# A nanobody against the mRNA interferase RelE/StbE

The target is the mRNA interferase RelE/StbE from Hyphomicrobiales.

Target sequence: MKTVTYTSAALADLAKHRNRAAKIMDKVERYAADGLGNVKQLTGSPAKRLRVGDFRVIFEETATTITVSRIAPRGGIYD

Starting nanobody, numbered sequentially rather than by an antibody scheme: DVQLQASGGGSVQAGGSLRLSCVASQNIIRNQPVGWYRQVPGSQRERVALILQSFTYLAGSVEGRFTISRDNAKNSIYLQMNNLKPEDSAVYYCRAGPRSRYWGQGTQVTVSS

Co-folded model of the target and the binder:
């Protein structure tokens, strides 16, 4: 299972969307544990996005880590 | 894997207060979300609170009555429970992120009317 870390920007994004924060974190942790989730790699970037309802979780992934950099509503540049 | 030990439970009259604590390593306190959960026999566990660095979350049923905090000097995460109600009676657990598969013993909170 991969170690999940949230950047300061991601924490600020979670705080803006408190009513979804627990669900978002749960989905990120499920992906870190078993690779399940609606994930795409962003074009021209090592970053990926995980869909959680109307939100997109932007992260980078190594063999052992997941680093969440942003959490944004759908319809932005992270679709 | 690291098991977190929840403590601080007990019996209290409705309207009273208790403070639960969870001792964790500095790595867990700094880098992992820690959740407080509660369970009444025969029911699923309910998430009550989360803390991750500066971010905190409280379930609607306890918002305004409970607070979650951390004390890095004591390697501890606290759940301060105020204005307790009989419905808050449960076994309370703390759990760090997806690394902990085991819930540990928990701590019983009993609120009498």

The structures and outcomes below come from a computational model, so they are plausible predictions that no experiment has checked.

## The CDR2 and CDR3 loops

The first design carried S54W in CDR2, and the modelled interface was essentially unchanged. Serine had only grazed target L11, whereas tryptophan lay against L11, A12 and A15 on a target helix. Covering more nonpolar surface brought no clear benefit, so the starting sequence remained the template, the best design so far and the one receiving each new mutation.

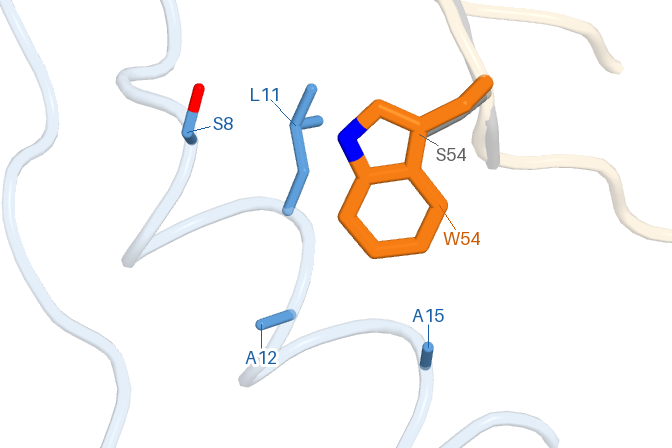
S54W beside target L11, A12 and A15, with the old side chain in gray, the new one in orange and target residues in blue. These views use one predicted model apiece and draw its polar contacts as dashes; the description keeps to bonds found in a majority of the models.

With Q53W, one position earlier, the modelled interface deteriorated sharply. Glutamine had rested against target L11, and the tryptophan variant could not be placed reliably on the target. The rigid indole may have been too bulky for a space that suited a slender, flexible side chain.

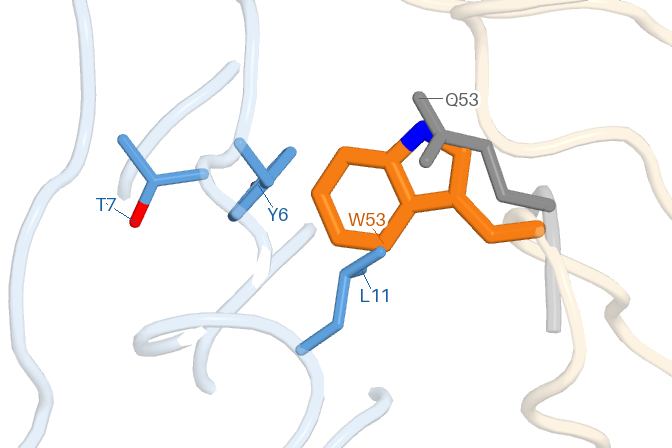
Q53W near target Y6, T7 and L11.

R99H, in CDR3, made the modelled interface deteriorate, and the binder's position became uncertain. Arginine had merely brushed target M1, so its contacts do not explain the loss.

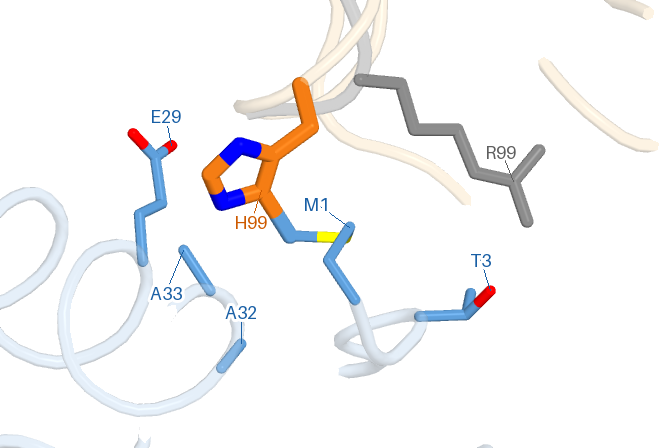
R99H near target M1, T3 and E29.

The modelled interface deteriorated badly under P33K+L50P+T56I+Y57L. In the template, P33 had touched target M25, L50 and Y57 had met target A22, and the backbone of T56 had hydrogen-bonded to target R18. The variant found no dependable pose. Proline at 50 could have disrupted the strand leading into CDR2, but no single mutation can be blamed.

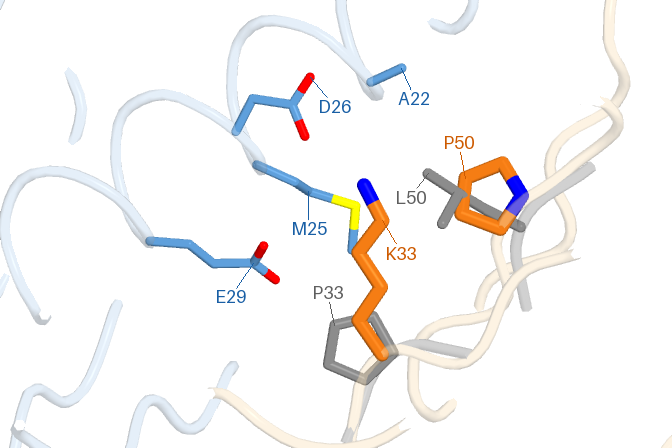
P33K and L50P near target A22, M25, D26 and E29.

R99S also caused the modelled interface to deteriorate, again leaving the placement in doubt. Histidine and serine both lack arginine's length and dependable positive charge, so one of those properties may have mattered despite the faint contact with target M1.

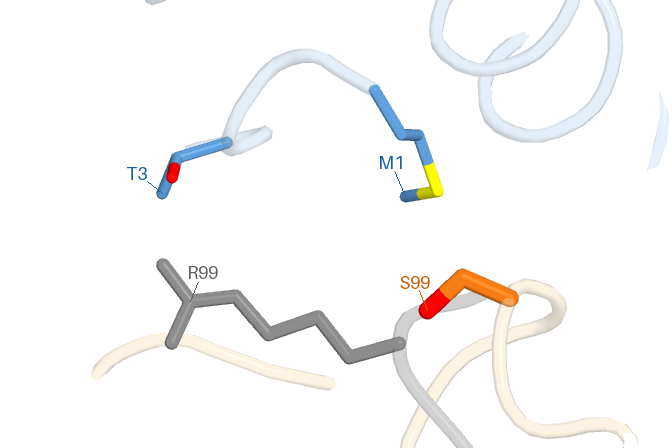
R99S near target M1 and T3.

## Positions 50 and 57 and the target's helical face

L50R improved the modelled interface and became the template. Leucine had lain against target A22. Arginine instead ran along target M25 and formed salt bridges with D26 and E29, a natural arrangement for a hydrocarbon stem ending in a positive charge.

The binder also shifted. In CDR1, N31 gained hydrogen bonds with the backbone of target Y6, and P33 settled against that tyrosine. Framework R47 left target A22, F55 left target M25, and T56 lost its bond to target R18. The gain may therefore reflect the whole new pose as well as the charge pairing.

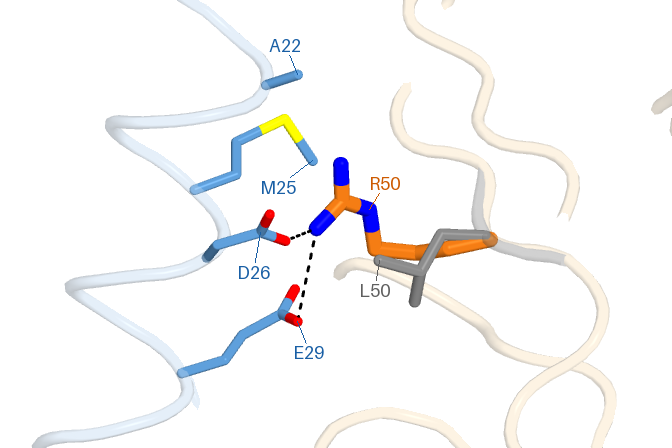
L50R with target A22, M25, D26 and E29.

The modelled interface improved again with Y57D, which was carried forward. After the shift, tyrosine had no persistent contact with the target, and aspartate only skimmed target A22. The larger changes were elsewhere: binder F55 moved from target L14, A15 and R18 toward A22 and M25, and binder R99 paired with target D34. Removing an idle ring may have let CDR2 resettle, though the contacts at 57 explain little.

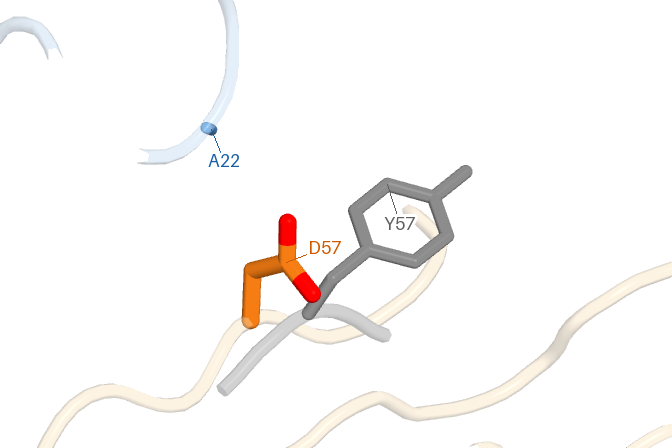
Y57D beside target A22.

With Q32R in CDR1, the modelled interface deteriorated. Glutamine had touched target T5, and arginine reached both T3 and T5, but this uncharged stretch of strand offered it no salt bridge. Meanwhile, binder D57 came close to target D26. An unpaired positive charge and two nearby negative ones may have outweighed the extra contact.

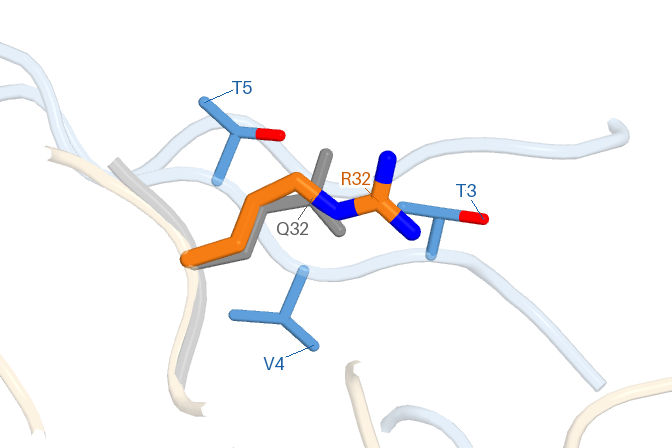
Q32R along target T3, V4 and T5.

R50K made the modelled interface deteriorate severely. Arginine had covered target M25 while engaging both D26 and E29, and with lysine the model could not settle on a pose. Charge alone was evidently insufficient. This particular pose probably relied on the reach and broad hydrogen-bonding head of arginine.

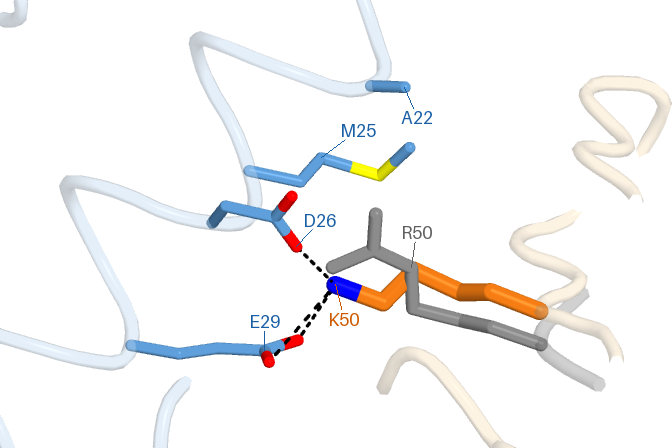
R50K near target M25, D26 and E29.

## The loops around target Y6, M25 and E29

The next design combined L52F+S54T+F55H+D57V, and its modelled interface deteriorated steeply. L52 had nestled among target Y6, L11 and M25, while S54 hydrogen-bonded to target R18. F55 had covered target A21, A22 and M25, with D57 at the edge of A22. No reliable complex emerged. Crowding at 52 or a more polar ring at 55 could have spoiled the nonpolar fit, but these effects were not separated.

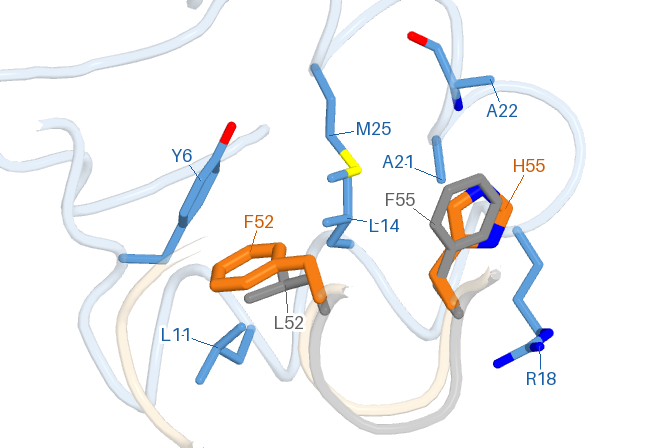
L52F and F55H near target Y6, L11, A21, A22 and M25.

P33K+L52H+D57E+G97L likewise produced a large deterioration of the modelled interface. The binder shifted, and K33 traded proline's contacts with target Y6 and M25 for a salt bridge to E29. H52 kept Y6 and M25 but exchanged L11 for target V4, hydrogen-bonding to its backbone. E57 leaned on target A22, and L97 lost glycine's faint touch on target M1.

Binder Q53 gained contacts at target T5 and Y6, but N31 lost its backbone pairing with Y6, and R47 lost its salt bridges to target D26 and E29. The new bonds apparently did not repay what was displaced.

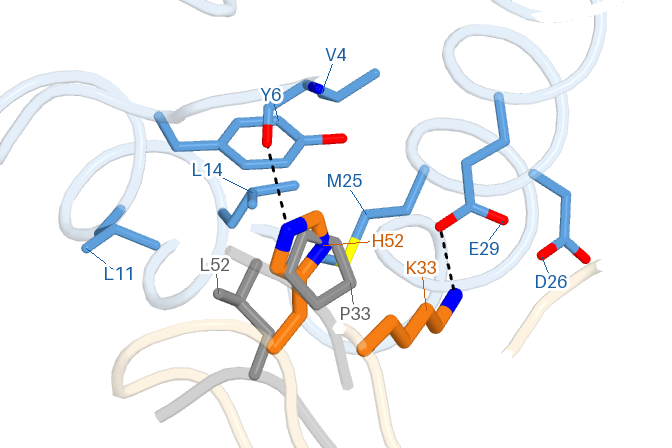
P33K and L52H with target V4, Y6, M25 and E29.

Q32R+R50L+F55Y+P98L improved the modelled interface, and this design became the template. The binder moved again. R32 left target T5 to rest against M1 and form a salt bridge with E29. The restored L50 kept contact with target M25 but gave up arginine's salt bridges. Y55 spread across target L14, A15, R18, A21 and M25, while L98 covered target A22, M25 and D26 in place of proline's M1 and E29.

Elsewhere, binder N31 and P33 left target Y6 for T3 and E29 respectively, Q53 hydrogen-bonded to the Y6 backbone, and R47 released target D26. No one mutation can take the credit. Q32R had been harmful alone, which suggests that its value depended on a pose offering it an acidic partner.

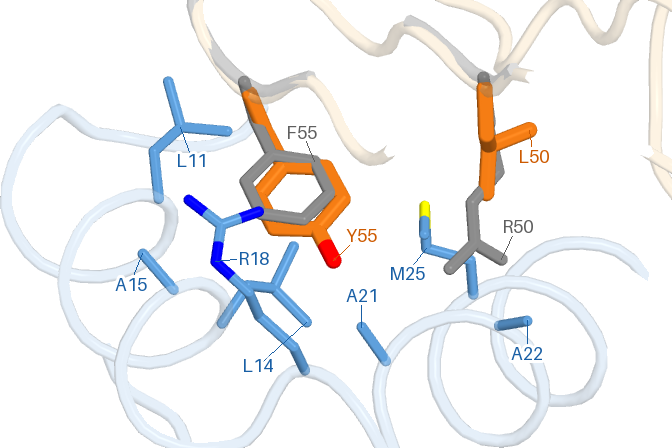
R50L and F55Y with target L14, A15, R18, A21 and M25.

## Binder positions 32 and 55

After R32M, the modelled interface deteriorated greatly. Methionine is long and flexible but uncharged, and it held neither target M1 nor E29. Binder N31, P33 and L50 also lost contacts, although L52 picked up target L11 and L98 picked up E29. The salt bridge had probably helped hold CDR1 in place.

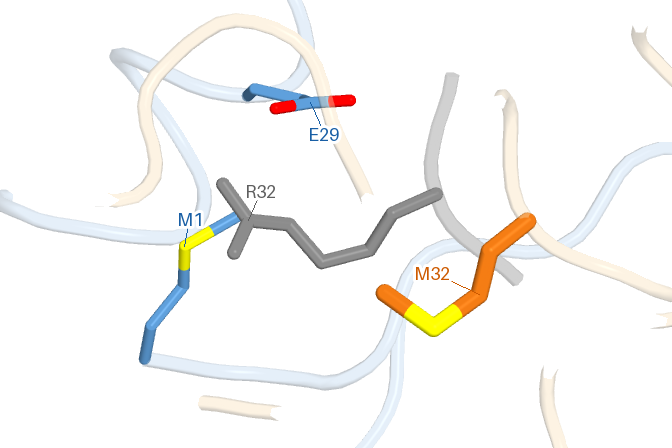
R32M near target M1 and E29.

Y55L brought a marked deterioration of the modelled interface. Leucine still met target L14, A15 and R18 but no longer reached A21 or M25. Binder L52 gained target L11, yet Q53 lost its hold on target Y6, and D57 lost a salt bridge to target R18. A broad aromatic ring seems better able to span this largely nonpolar patch and steady the surrounding loop.

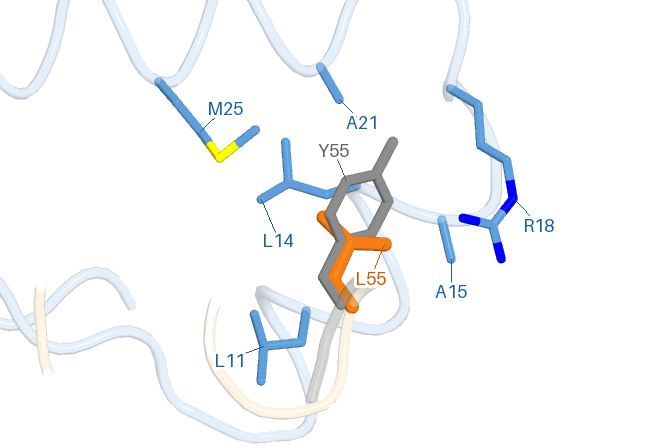
Y55L with target L14, A15, R18, A21 and M25.

With N27H+N31F+R32Y+P33N, all in CDR1, the modelled interface deteriorated heavily. H27 grazed target T3 and F31 rested on it, much as the asparagines had. Y32 touched target M1 and E29, and N33 replaced proline's contact with hydrogen bonds to E29, but the salt bridge was gone. Binder Y55 and T56 also let go of target R18. Losing the charge at 32 is a plausible contributor, given R32M, though the other mutations may have mattered too.

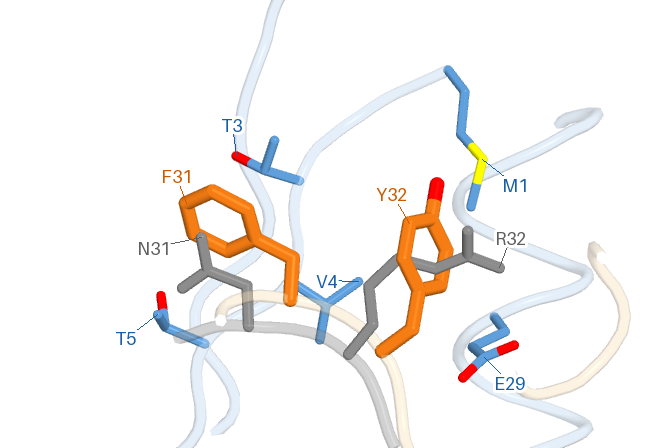
N31F and R32Y with target M1, T3 and E29.

The modelled interface also deteriorated with R32K, though less than with methionine. Lysine only just reached target M1 and E29, without the salt bridge. Binder P33 lost E29, while the backbones of L98 and R99 gained hydrogen bonds to it. Positive charge may have helped somewhat, but arginine's reach and shape appeared important.

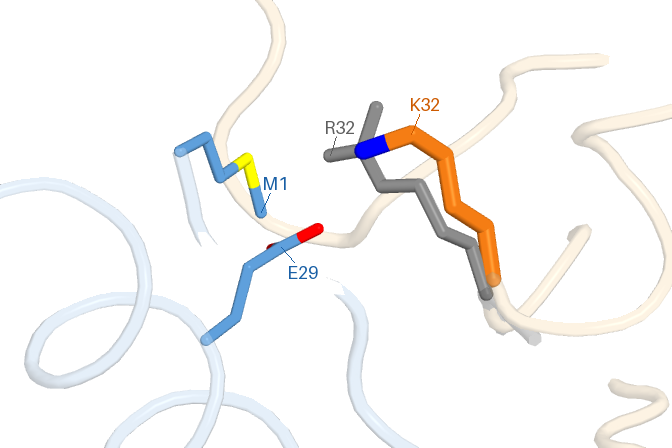
R32K near target M1 and E29.

## Around target A22, M25 and D26

L50Y led the modelled interface to deteriorate sharply. Tyrosine kept leucine's contact with target M25 and added A22, but binder Q53, T56 and L98 lost contacts with target Y6, R18 and D26 respectively. The stiff ring may have acted as a wedge, where leucine, or flexible arginine in the earlier pose, could fit.

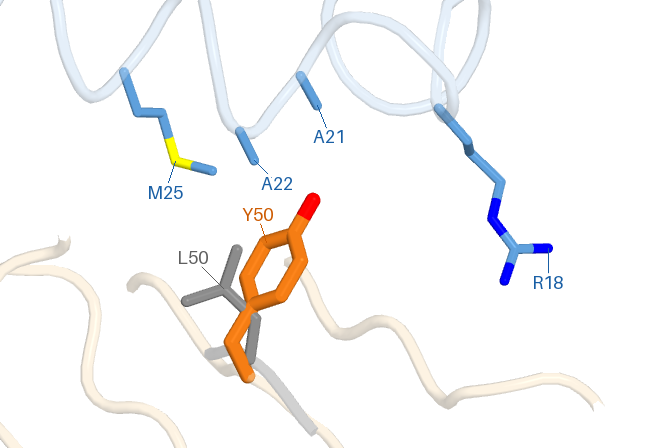
L50Y with target R18, A22 and M25.

Under L98R, the modelled interface deteriorated. Leucine had covered target A22, M25 and D26, whereas arginine kept only D26 and formed a salt bridge with it. Neighbouring binder R99 lost its own salt bridge to D26 and paired with target D34 instead. The new charge thus seems to have taken over an existing partnership at the cost of nonpolar contact.

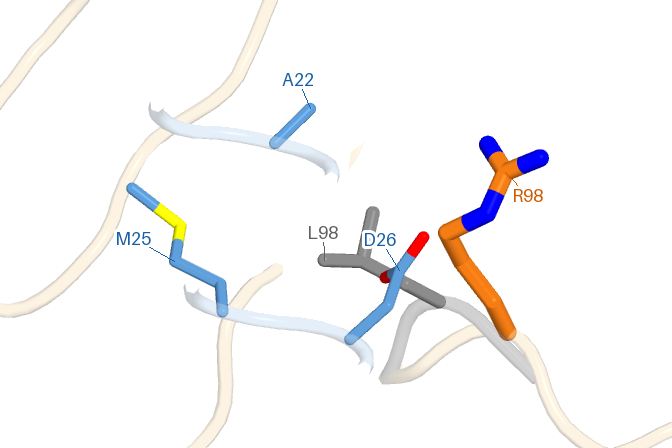
L98R with target A22, M25 and D26.

## What the target asks of a binder

The best design was the template established by Q32R+R50L+F55Y+P98L. It differed from the start by Q32R+Y57D+F55Y+P98L, with position 50 back to leucine. Its modelled interface was greatly improved and confidently predicted.

Final nanobody: DVQLQASGGGSVQAGGSLRLSCVASQNIIRNRPVGWYRQVPGSQRERVALILQSYTDLAGSVEGRFTISRDNAKNSIYLQMNNLKPEDSAVYYCRAGLRSRYWGQGTQVTVSS

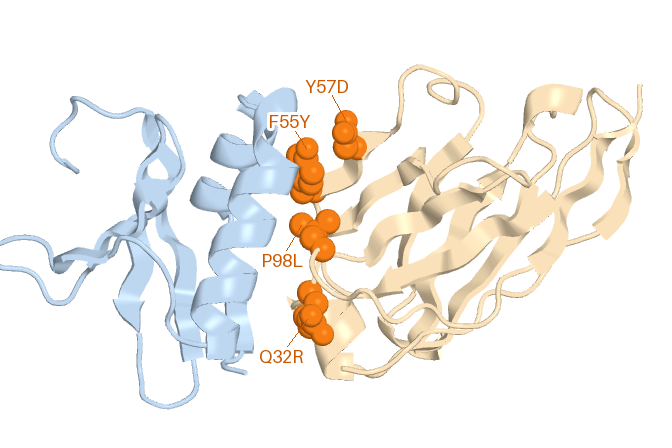
The final complex, with the target in pale blue, the binder in pale orange and the side chains that differ from the start as orange spheres.

The predictions favor a nonpolar centre around target M25, with leucines at binder positions 50, 52 and 98 and an aromatic ring at 55, here tyrosine, stretching from target L14 to M25. Beside this centre, they favor a slim polar residue such as Q53, which lay against target Y6 and L11 and hydrogen-bonded to the Y6 backbone.

Around the edge, they favor charges with partners of their own: binder R32 with target E29, R99 with target D26 despite the nearby target R30, and D57 with target R18, which also bonded to the backbone of binder T56. They disfavor large rings at 50 or 53, leucine at 55, a competing arginine at 98, and lysine or neutral substitutes for an arginine that engages the acidic patch of D26 and E29.